The binder covers a patch on a thioesterase domain-containing protein from Sphingomonadaceae, where an exposed β-strand edge runs beside helices bearing both nonpolar and charged side chains. The starting 63-residue minibinder pairs its first strand with that edge and rests its helix alongside. All structures and binding outcomes here are computed rather than measured.

Target: MPSAASVCRANRAGRPDAAMEAEDPFERLKSMPPRGHHALLGIYHVAAGADWAELACPFSAEFLLDAGSGLVSSGPVISLIDAAAGAAIIARTRRWEPMATLDLRVDYLRAARPECTLHARATCHRVTRRVAFTRCEVNDGEPANPVAFAAASFFFTSEP

Starting binder, the first lead: MRRLHFIPPFRLRIRFFRLKDGGFFKVELEIIDKDGNKYFYTFIFKSFKDQELVFYYIFKLLN

Co-folded model of the target and the binder:
């Protein structure tokens, strides 16, 4: 007869064990559909860790500044940064708390290449009771050659 | 119908302020282009959930 501890862990690990799936909030984050403006752009979740998240935005011809240019608009980059930063905060806090942007600064270094998916990796490097701080890097498939860097702070709008 | 084209490199900063009058808030947008020219935009909103609209407007401004 297997030990109670061994059987409980094996059975729980092979089924919806809360420790295996419920303790991994970024897998929940990856399975959640995007909403609103982010969904309109096709932004989707790629990965997350203990204090970071990676999101992506697929290329759309609508992102070109005009029909004949090869120049990709900055608009999708800024939207992707905001989404990734929010996701990084959720990954770190393990909570789905309402929040609002306080300050966002972006250094847009180069235009993204057309027909490339944008990737944003944000890290939430500090959380206080009311404020979260993030950094984000954006690339178009070449992480060593970023499109943009960003820093942002967010305010938790839920009342304590 | 082009409005503004900001060709990298440029810097963008968005700041959100809560106004004392009845819970309104102000959004300041600053853009510094590759030549050092500065552009300022200000929006007044009544609700934090309008922040998504701010990002949508910035998306349209830059597009």
């Amino acid at each position: 007869m297997p030990s109670a501890a061994s059987v409980c862990r094996a059975n729980r690990a092979g089924r919806p064990d809360a420790a295996m799936e419920a303790e991994d909030p970024f897998e929940r984050l990856k399975s959640m559909p995007p909403r609103g403006h982010h969904a309109l752009l096709g932004i989707y979740h790629v990965a997350a860790g203990a204090d970071w998240a990676e999101l992506a935005c697929p290329f759309s011809a609508e992102f070109l500044l005009d029909a004949g240019s090869g120049l990709v608009s900055s608009g999708p980059v800024i939207s992707l940064i905001d989404a990734a930063a929010g996701a990084a905060i959720i990954a770190r806090t393990r909570r789905w708390e309402p929040m609002a942007t306080l300050d966002l600064r972006v250094d847009y270094l180069r235009a993204a290449r057309p027909e490339c998916t944008l990737h944003a990796r944000a890290t939430c490097h500090r959380v206080t009771r009311r404020v979260a701080f993030t950094r984000c890097e954006v690339n178009d498939g070449e992480p060593a050659n970023p499109v943009a860097f960003a820093a942002a702070s967010f305010f938790f709008t839920s009342e304590p | 119908m082009r409005r503004l084209h900001f060709i990298p490199p440029f810097r963008l900063r968005i700041r959100f302020f809560r106004l004392k009058d009845g819970g309104f808030f102000k959004v300041e947008l600053e853009i510094i282009d590759k030549d050092g020219n500065k552009y300022f935009y200000t929006f007044i909103f009544k609700s934090f959930k309008d922040q998504e609209l701010v990002f949508y407007y910035i998306f349209k401004l830059l597009n």

## Mutant 1: F6Y+F10T+R13W

Binder Phe6 grazes target Ser74, Phe10 contacts target Ser74 and Tyr108, and Arg13 forms a salt bridge with target Asp103. With these substitutions, the binder is predicted to be looser than the current lead. Trp13 hydrogen-bonds to Asp103, while Thr10 keeps only its backbone bond to Tyr108. Lost aromatic packing may contribute.

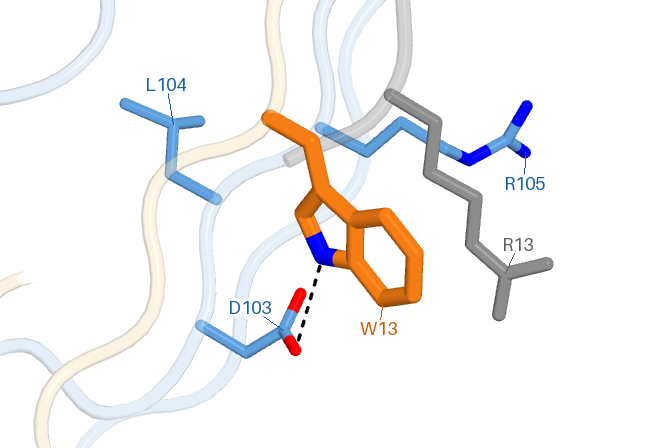
R13W beside target Asp103, Leu104 and Arg105, with the old side chain gray, the new orange and target residues blue. Throughout, dashed lines are the polar contacts of just the one model drawn; the text follows the consensus of the predictions, so the two can differ.

## Mutant 2: R2H+F48Y

Binder Arg2 has no lasting contact, and Phe48 touches target Ala100 and Thr157. As far as predicted binding goes, the pair is neutral, and the lead stands. Tyr48 retains only Thr157, suggesting that its contact with Ala100 is dispensable.

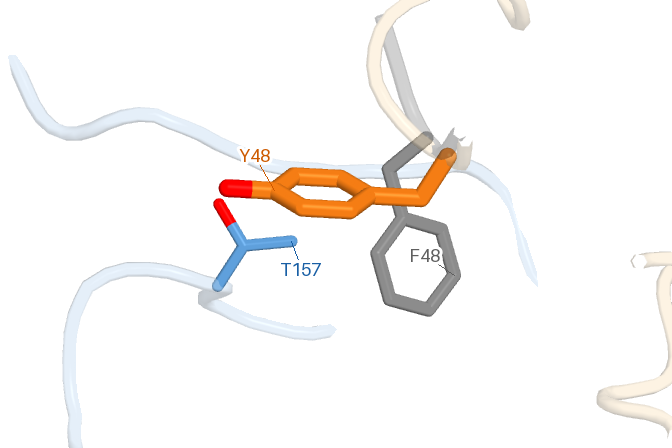
F48Y near target Thr157, with the old binder overlaid on the new pose.

## Mutant 3: F48I+Q51M

Binder Phe48 changes along with Gln51, which touches target Ala100 and hydrogen-bonds to the backbone of target Thr101. This mutant may well bind as tightly as the current lead, by prediction, and is set aside. Ile48 preserves the ring's contacts. Met51 loses the bond but still touches Thr101, which may compensate.

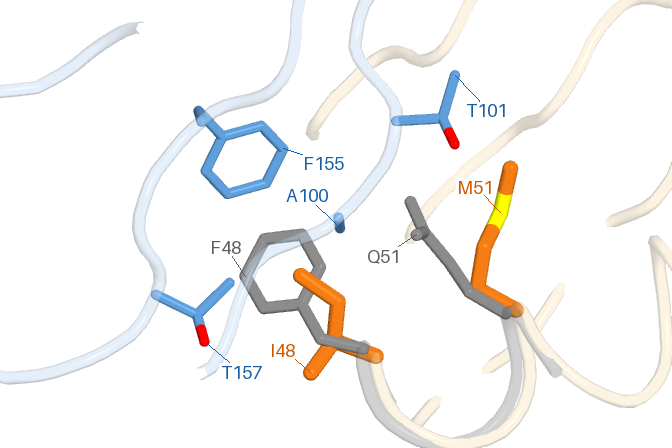
F48I+Q51M near target Ala100, Thr101 and Thr157, with the old binder overlaid on the new pose.

## Mutant 4: I7L+I58M

Binder Ile7 rests on target Leu71, and Ile58 brushes target Ile78. Adding these substitutions should make modelled binding no different, so the lead stays. Leu7 only skims target Leu65 and Leu71, and Met58 has no stable partner, so the original contacts probably contribute little.

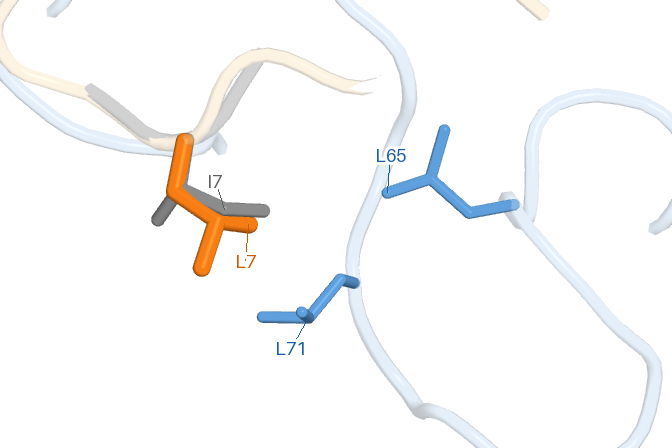
I7L beside target Leu65 and Leu71.

## Mutant 5: F16N+F55S

Binder Phe16 lies against target Thr101 and Leu102, while helical Phe55 meets target Ile78, Asp82, Thr101 and Leu104. The mutant is modelled as equivalent to the current lead and is not kept. Asn16 preserves the strand pairing and adds a bond to the Thr101 backbone, perhaps offsetting Ser55's reaching only Asp82.

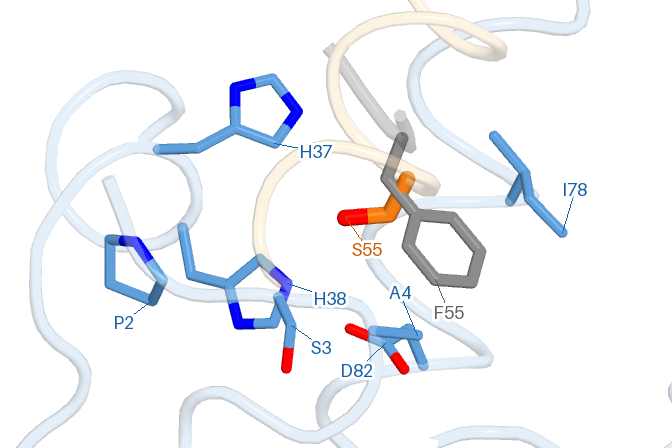
F55S with target His37, Ile78 and Asp82.

## Mutant 6: R11L+F59E+L62I

Binder Arg11 pairs with the charge of target Asp107. Phe59 nestles among target His37, Leu41, Phe63, Gly75 and Pro76, and binder Leu62 meets target Ser73 to Gly75 and Ile78. The resulting binder is predicted to be as tight as the current lead, which stays. The salt bridge and much packing disappear, though a hydrogen bond from Glu59 to His37 may partly compensate.

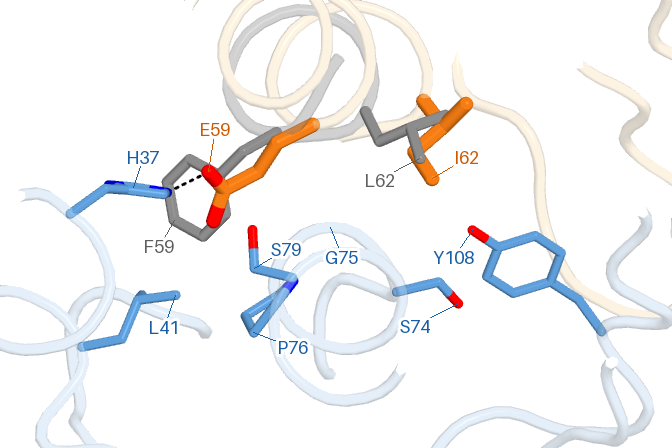
F59E+L62I among target His37, Ser74, Gly75 and Tyr108.

## Mutant 7: R13P+N63E

Binder Arg13 engages target Asp103 and Arg105, and terminal Asn63 hydrogen-bonds to target Glu62 and Ser73. For predicted binding, the pair is detrimental. Both new residues barely reach the target. Proline also lacks a backbone NH and suits strands poorly, which may add to the cost.

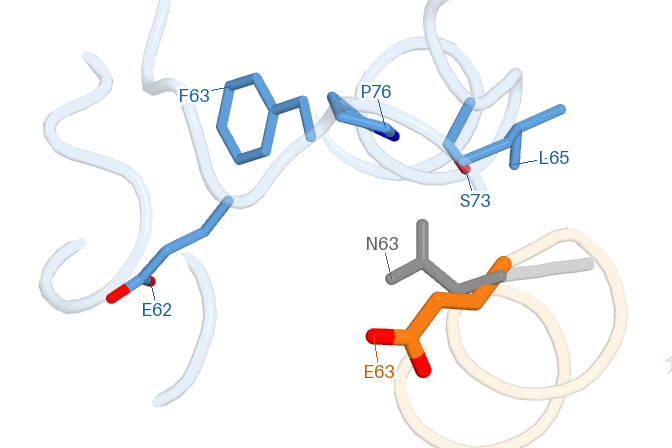
N63E near target Glu62, Leu65 and Ser73.

## Mutant 8: R13H+L53E+F55M

Binder Arg13 bridges to target Asp103 but sits near the positive target Arg105. Leu53 has no lasting contact, and Phe55 reaches from target Ile78 and Asp82 to the edge strand. Predictions say this mutant may well bind more tightly, and it becomes the current lead.

His13 hydrogen-bonds to Asp103 and rests against Arg105, plausibly with less repulsion because histidine is mostly uncharged. Met55 touches only Asp82, while binder Glu52 gains a hydrogen bond to target His37. No single substitution can take the credit.

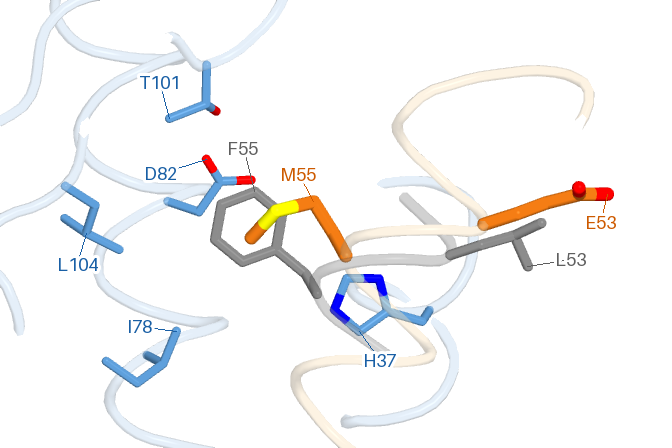
F55M+L53E with target His37, Ile78, Asp82, Thr101 and Leu104.

## Mutant 9: F10I+E52N

Binder Phe10 leans on target Tyr108, while Glu52 touches target Gly36 and bonds to both the backbone and side chain of target His37. Adding this pair is expected to weaken binding. Ile10 keeps its contacts, but Asn52 loses the bonds and binder Phe59 also leaves His37, pointing to a poorer grip there.

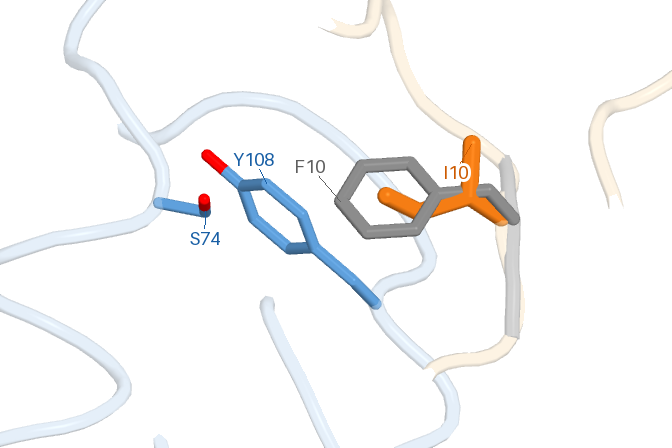
F10I beside target Ser74 and Tyr108.

## Mutant 10: P9I+I14M+Q51E

Binder Pro9 touches target Leu109, Ile14 pairs with target Leu104, and Gln51 bonds to target Thr101. The mutant behaves in prediction as a severely compromised binder. The pose shifts, Ile9 moves to target Tyr108, and nearby binder His5 and Pro8 lose contacts. Met14 and Glu51 keep their partners, but Glu51 brings a negative charge near target Asp82. Both repulsion and loop disturbance are plausible causes.

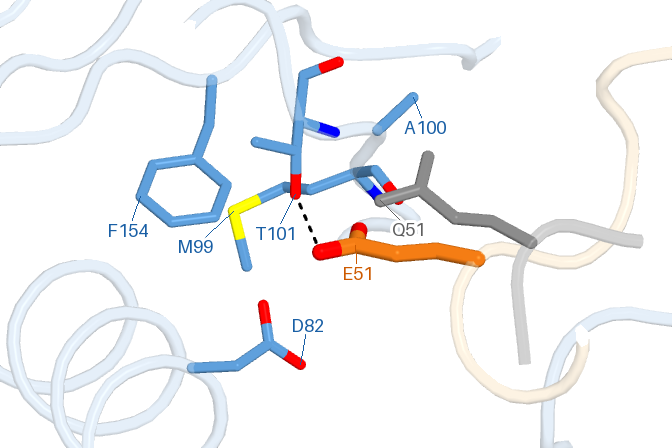
Q51E near target Asp82, Ala100 and Thr101.

## Mutant 11: D21K+L62F

Binder Asp21 sits in a loop without stable target contact, and Leu62 touches target Ile78 from the helix end. The resulting binder is predicted to be tighter and becomes the current lead. Lys21 finds no partner, and Phe62 still meets Ile78. The larger ring may cover this nonpolar spot better, although the contacts do not establish which substitution helps.

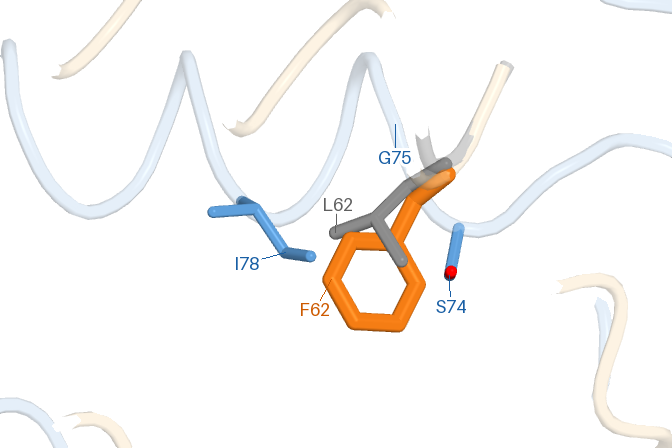
L62F beside target Ser74, Gly75 and Ile78.

## Mutant 12: I14N+Y56Q

Binder Ile14 holds target Leu104 through both backbone and side chain, and Tyr56 touches target His37. As far as modelled binding goes, the pair is highly detrimental. Gln56 still reaches His37, though binder Glu52 loses a bond there. Asn14 retains only the backbone pairing, suggesting that nonpolar cover for Leu104 matters.

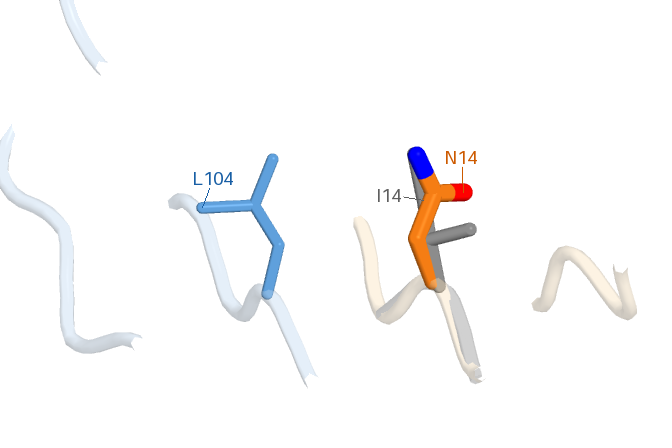
I14N beside target Leu104.

## Mutant 13: S47D+M55L+F62L

Binder Ser47 has no stable partner, Met55 touches target Asp82, and Phe62 meets target Ile78. By prediction, this mutant may well bind far less tightly than the current lead. Both leucines keep those contacts, Leu55 adds Ile78, and binder Glu52 loses a bond to target His37. Undoing L62F may contribute, but the contacts hardly explain so large a drop.

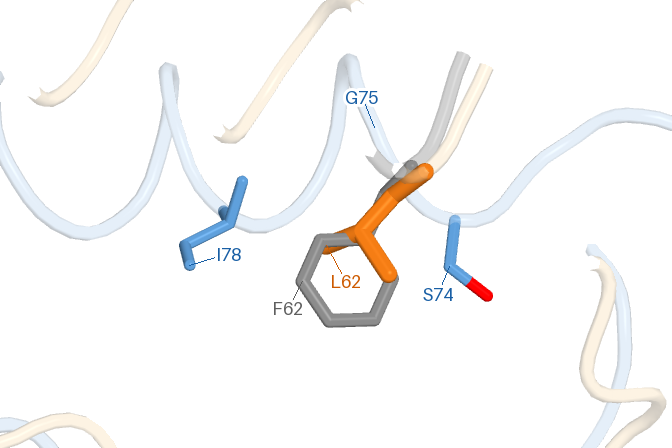
F62L beside target Ser74, Gly75 and Ile78.

## Mutant 14: I14N+M55L

Binder Ile14 and Met55 contact target Leu104 and Asp82, respectively. Adding these substitutions should make computed binding much weaker. No reliable pose emerges, so the new contacts are unknown. Each substitution has appeared in another large predicted loss, but neither is tested alone.

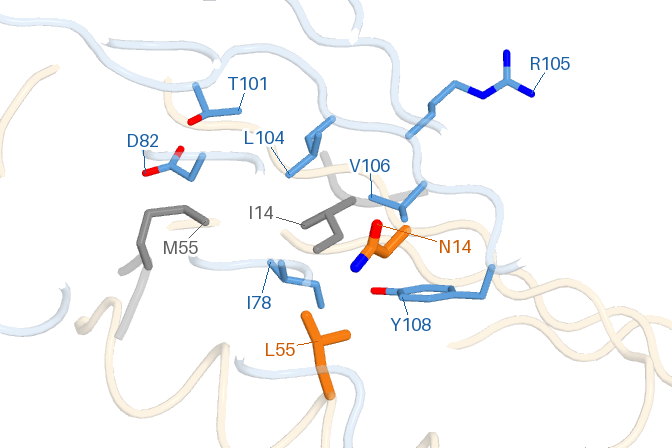
I14N+M55L with target Ile78, Asp82 and Leu104.

## Mutant 15: P8F+F24D

Binder Pro8 sits against target Tyr108, Arg110 and Ala111, and Phe24, on the second strand, touches target Ala100. The mutant is modelled as a compromised binder. Phe8 keeps those neighbours and adds target Leu109, whereas Asp24 loses contact. Removing either the aromatic ring or proline's rigidity could be responsible.

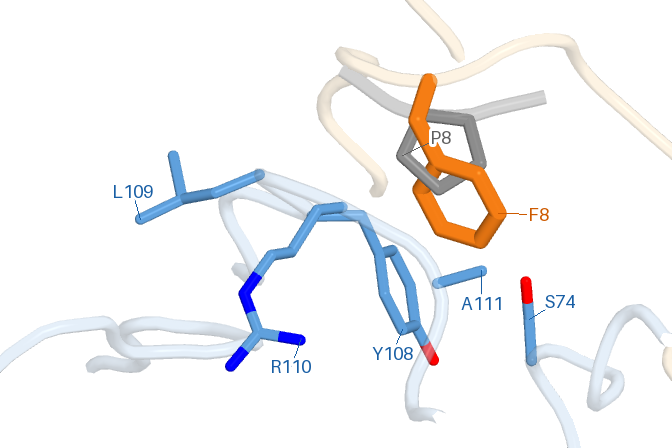
P8F among target Tyr108, Leu109, Arg110 and Ala111.

## Mutant 16: H13I+F24I

Binder His13 hydrogen-bonds to target Asp103, and Phe24 rests on target Ala100. The resulting binder is predicted to be looser than the current lead. Ile13 still touches target Arg105 but cannot make the hydrogen bond, and Ile24 loses Ala100. Either loss may matter.

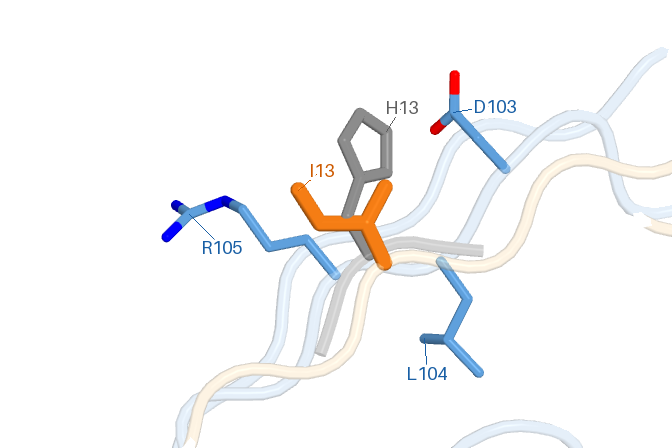
H13I beside target Asp103, Leu104 and Arg105.

## Mutant 17: I7P+K38E+T42V

Binder Ile7 grazes target Leu71, while Lys38 and Thr42, on the third strand, have no lasting target contact. For predicted binding, the combination is neutral and is not kept. None of the new residues engages the target, which probably explains the tolerance. Binder Glu52 loses a bond to target His37, while binder Arg3 gains one to target Leu65.

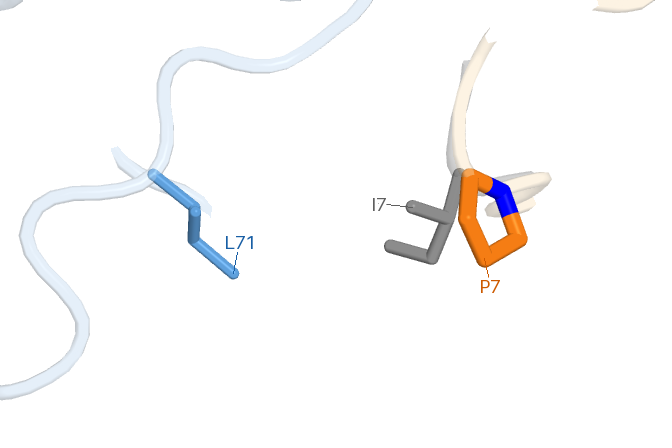
I7P near target Leu71.

## What this target wants

The best design carries R13H+D21K+L53E+F55M+L62F and is predicted to bind far better than the start, with a confidently modelled interface.

Final binder: MRRLHFIPPFRLHIRFFRLKKGGFFKVELEIIDKDGNKYFYTFIFKSFKDQEEVMYYIFKLFN

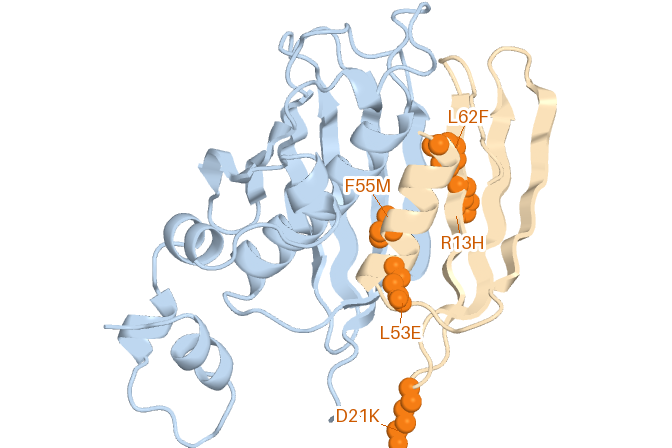
The final complex, with the target pale blue, the binder pale orange and substituted side chains as orange spheres.

The predictions favor a binder strand whose positions 10, 12, 14 and 16 pair with target Tyr108, Val106, Leu104 and Leu102. Nonpolar side chains suit the first three, while position 16 tolerates asparagine in the one combination tried. At binder position 13, histidine appears to suit target Asp103 without crowding target Arg105 with like charge. Binder Pro8 and Phe24 supply flanking contacts.

Along the binder helix, the favored set is neutral Gln51 against target Thr101, Glu52 bonding to target His37, Met55 beside target Asp82, and aromatic Phe62 over target Ile78. Binder positions 7 and 48 look permissive, and even well-packed Phe59 is replaceable in one combination.

The predictions disfavor threonine at binder position 10, proline or large hydrophobic residues at 13, asparagine at 14 or 52, an acid at 51, leucine at 55, and loss of the ring at 24. Each caution is an inference from substitutions made together.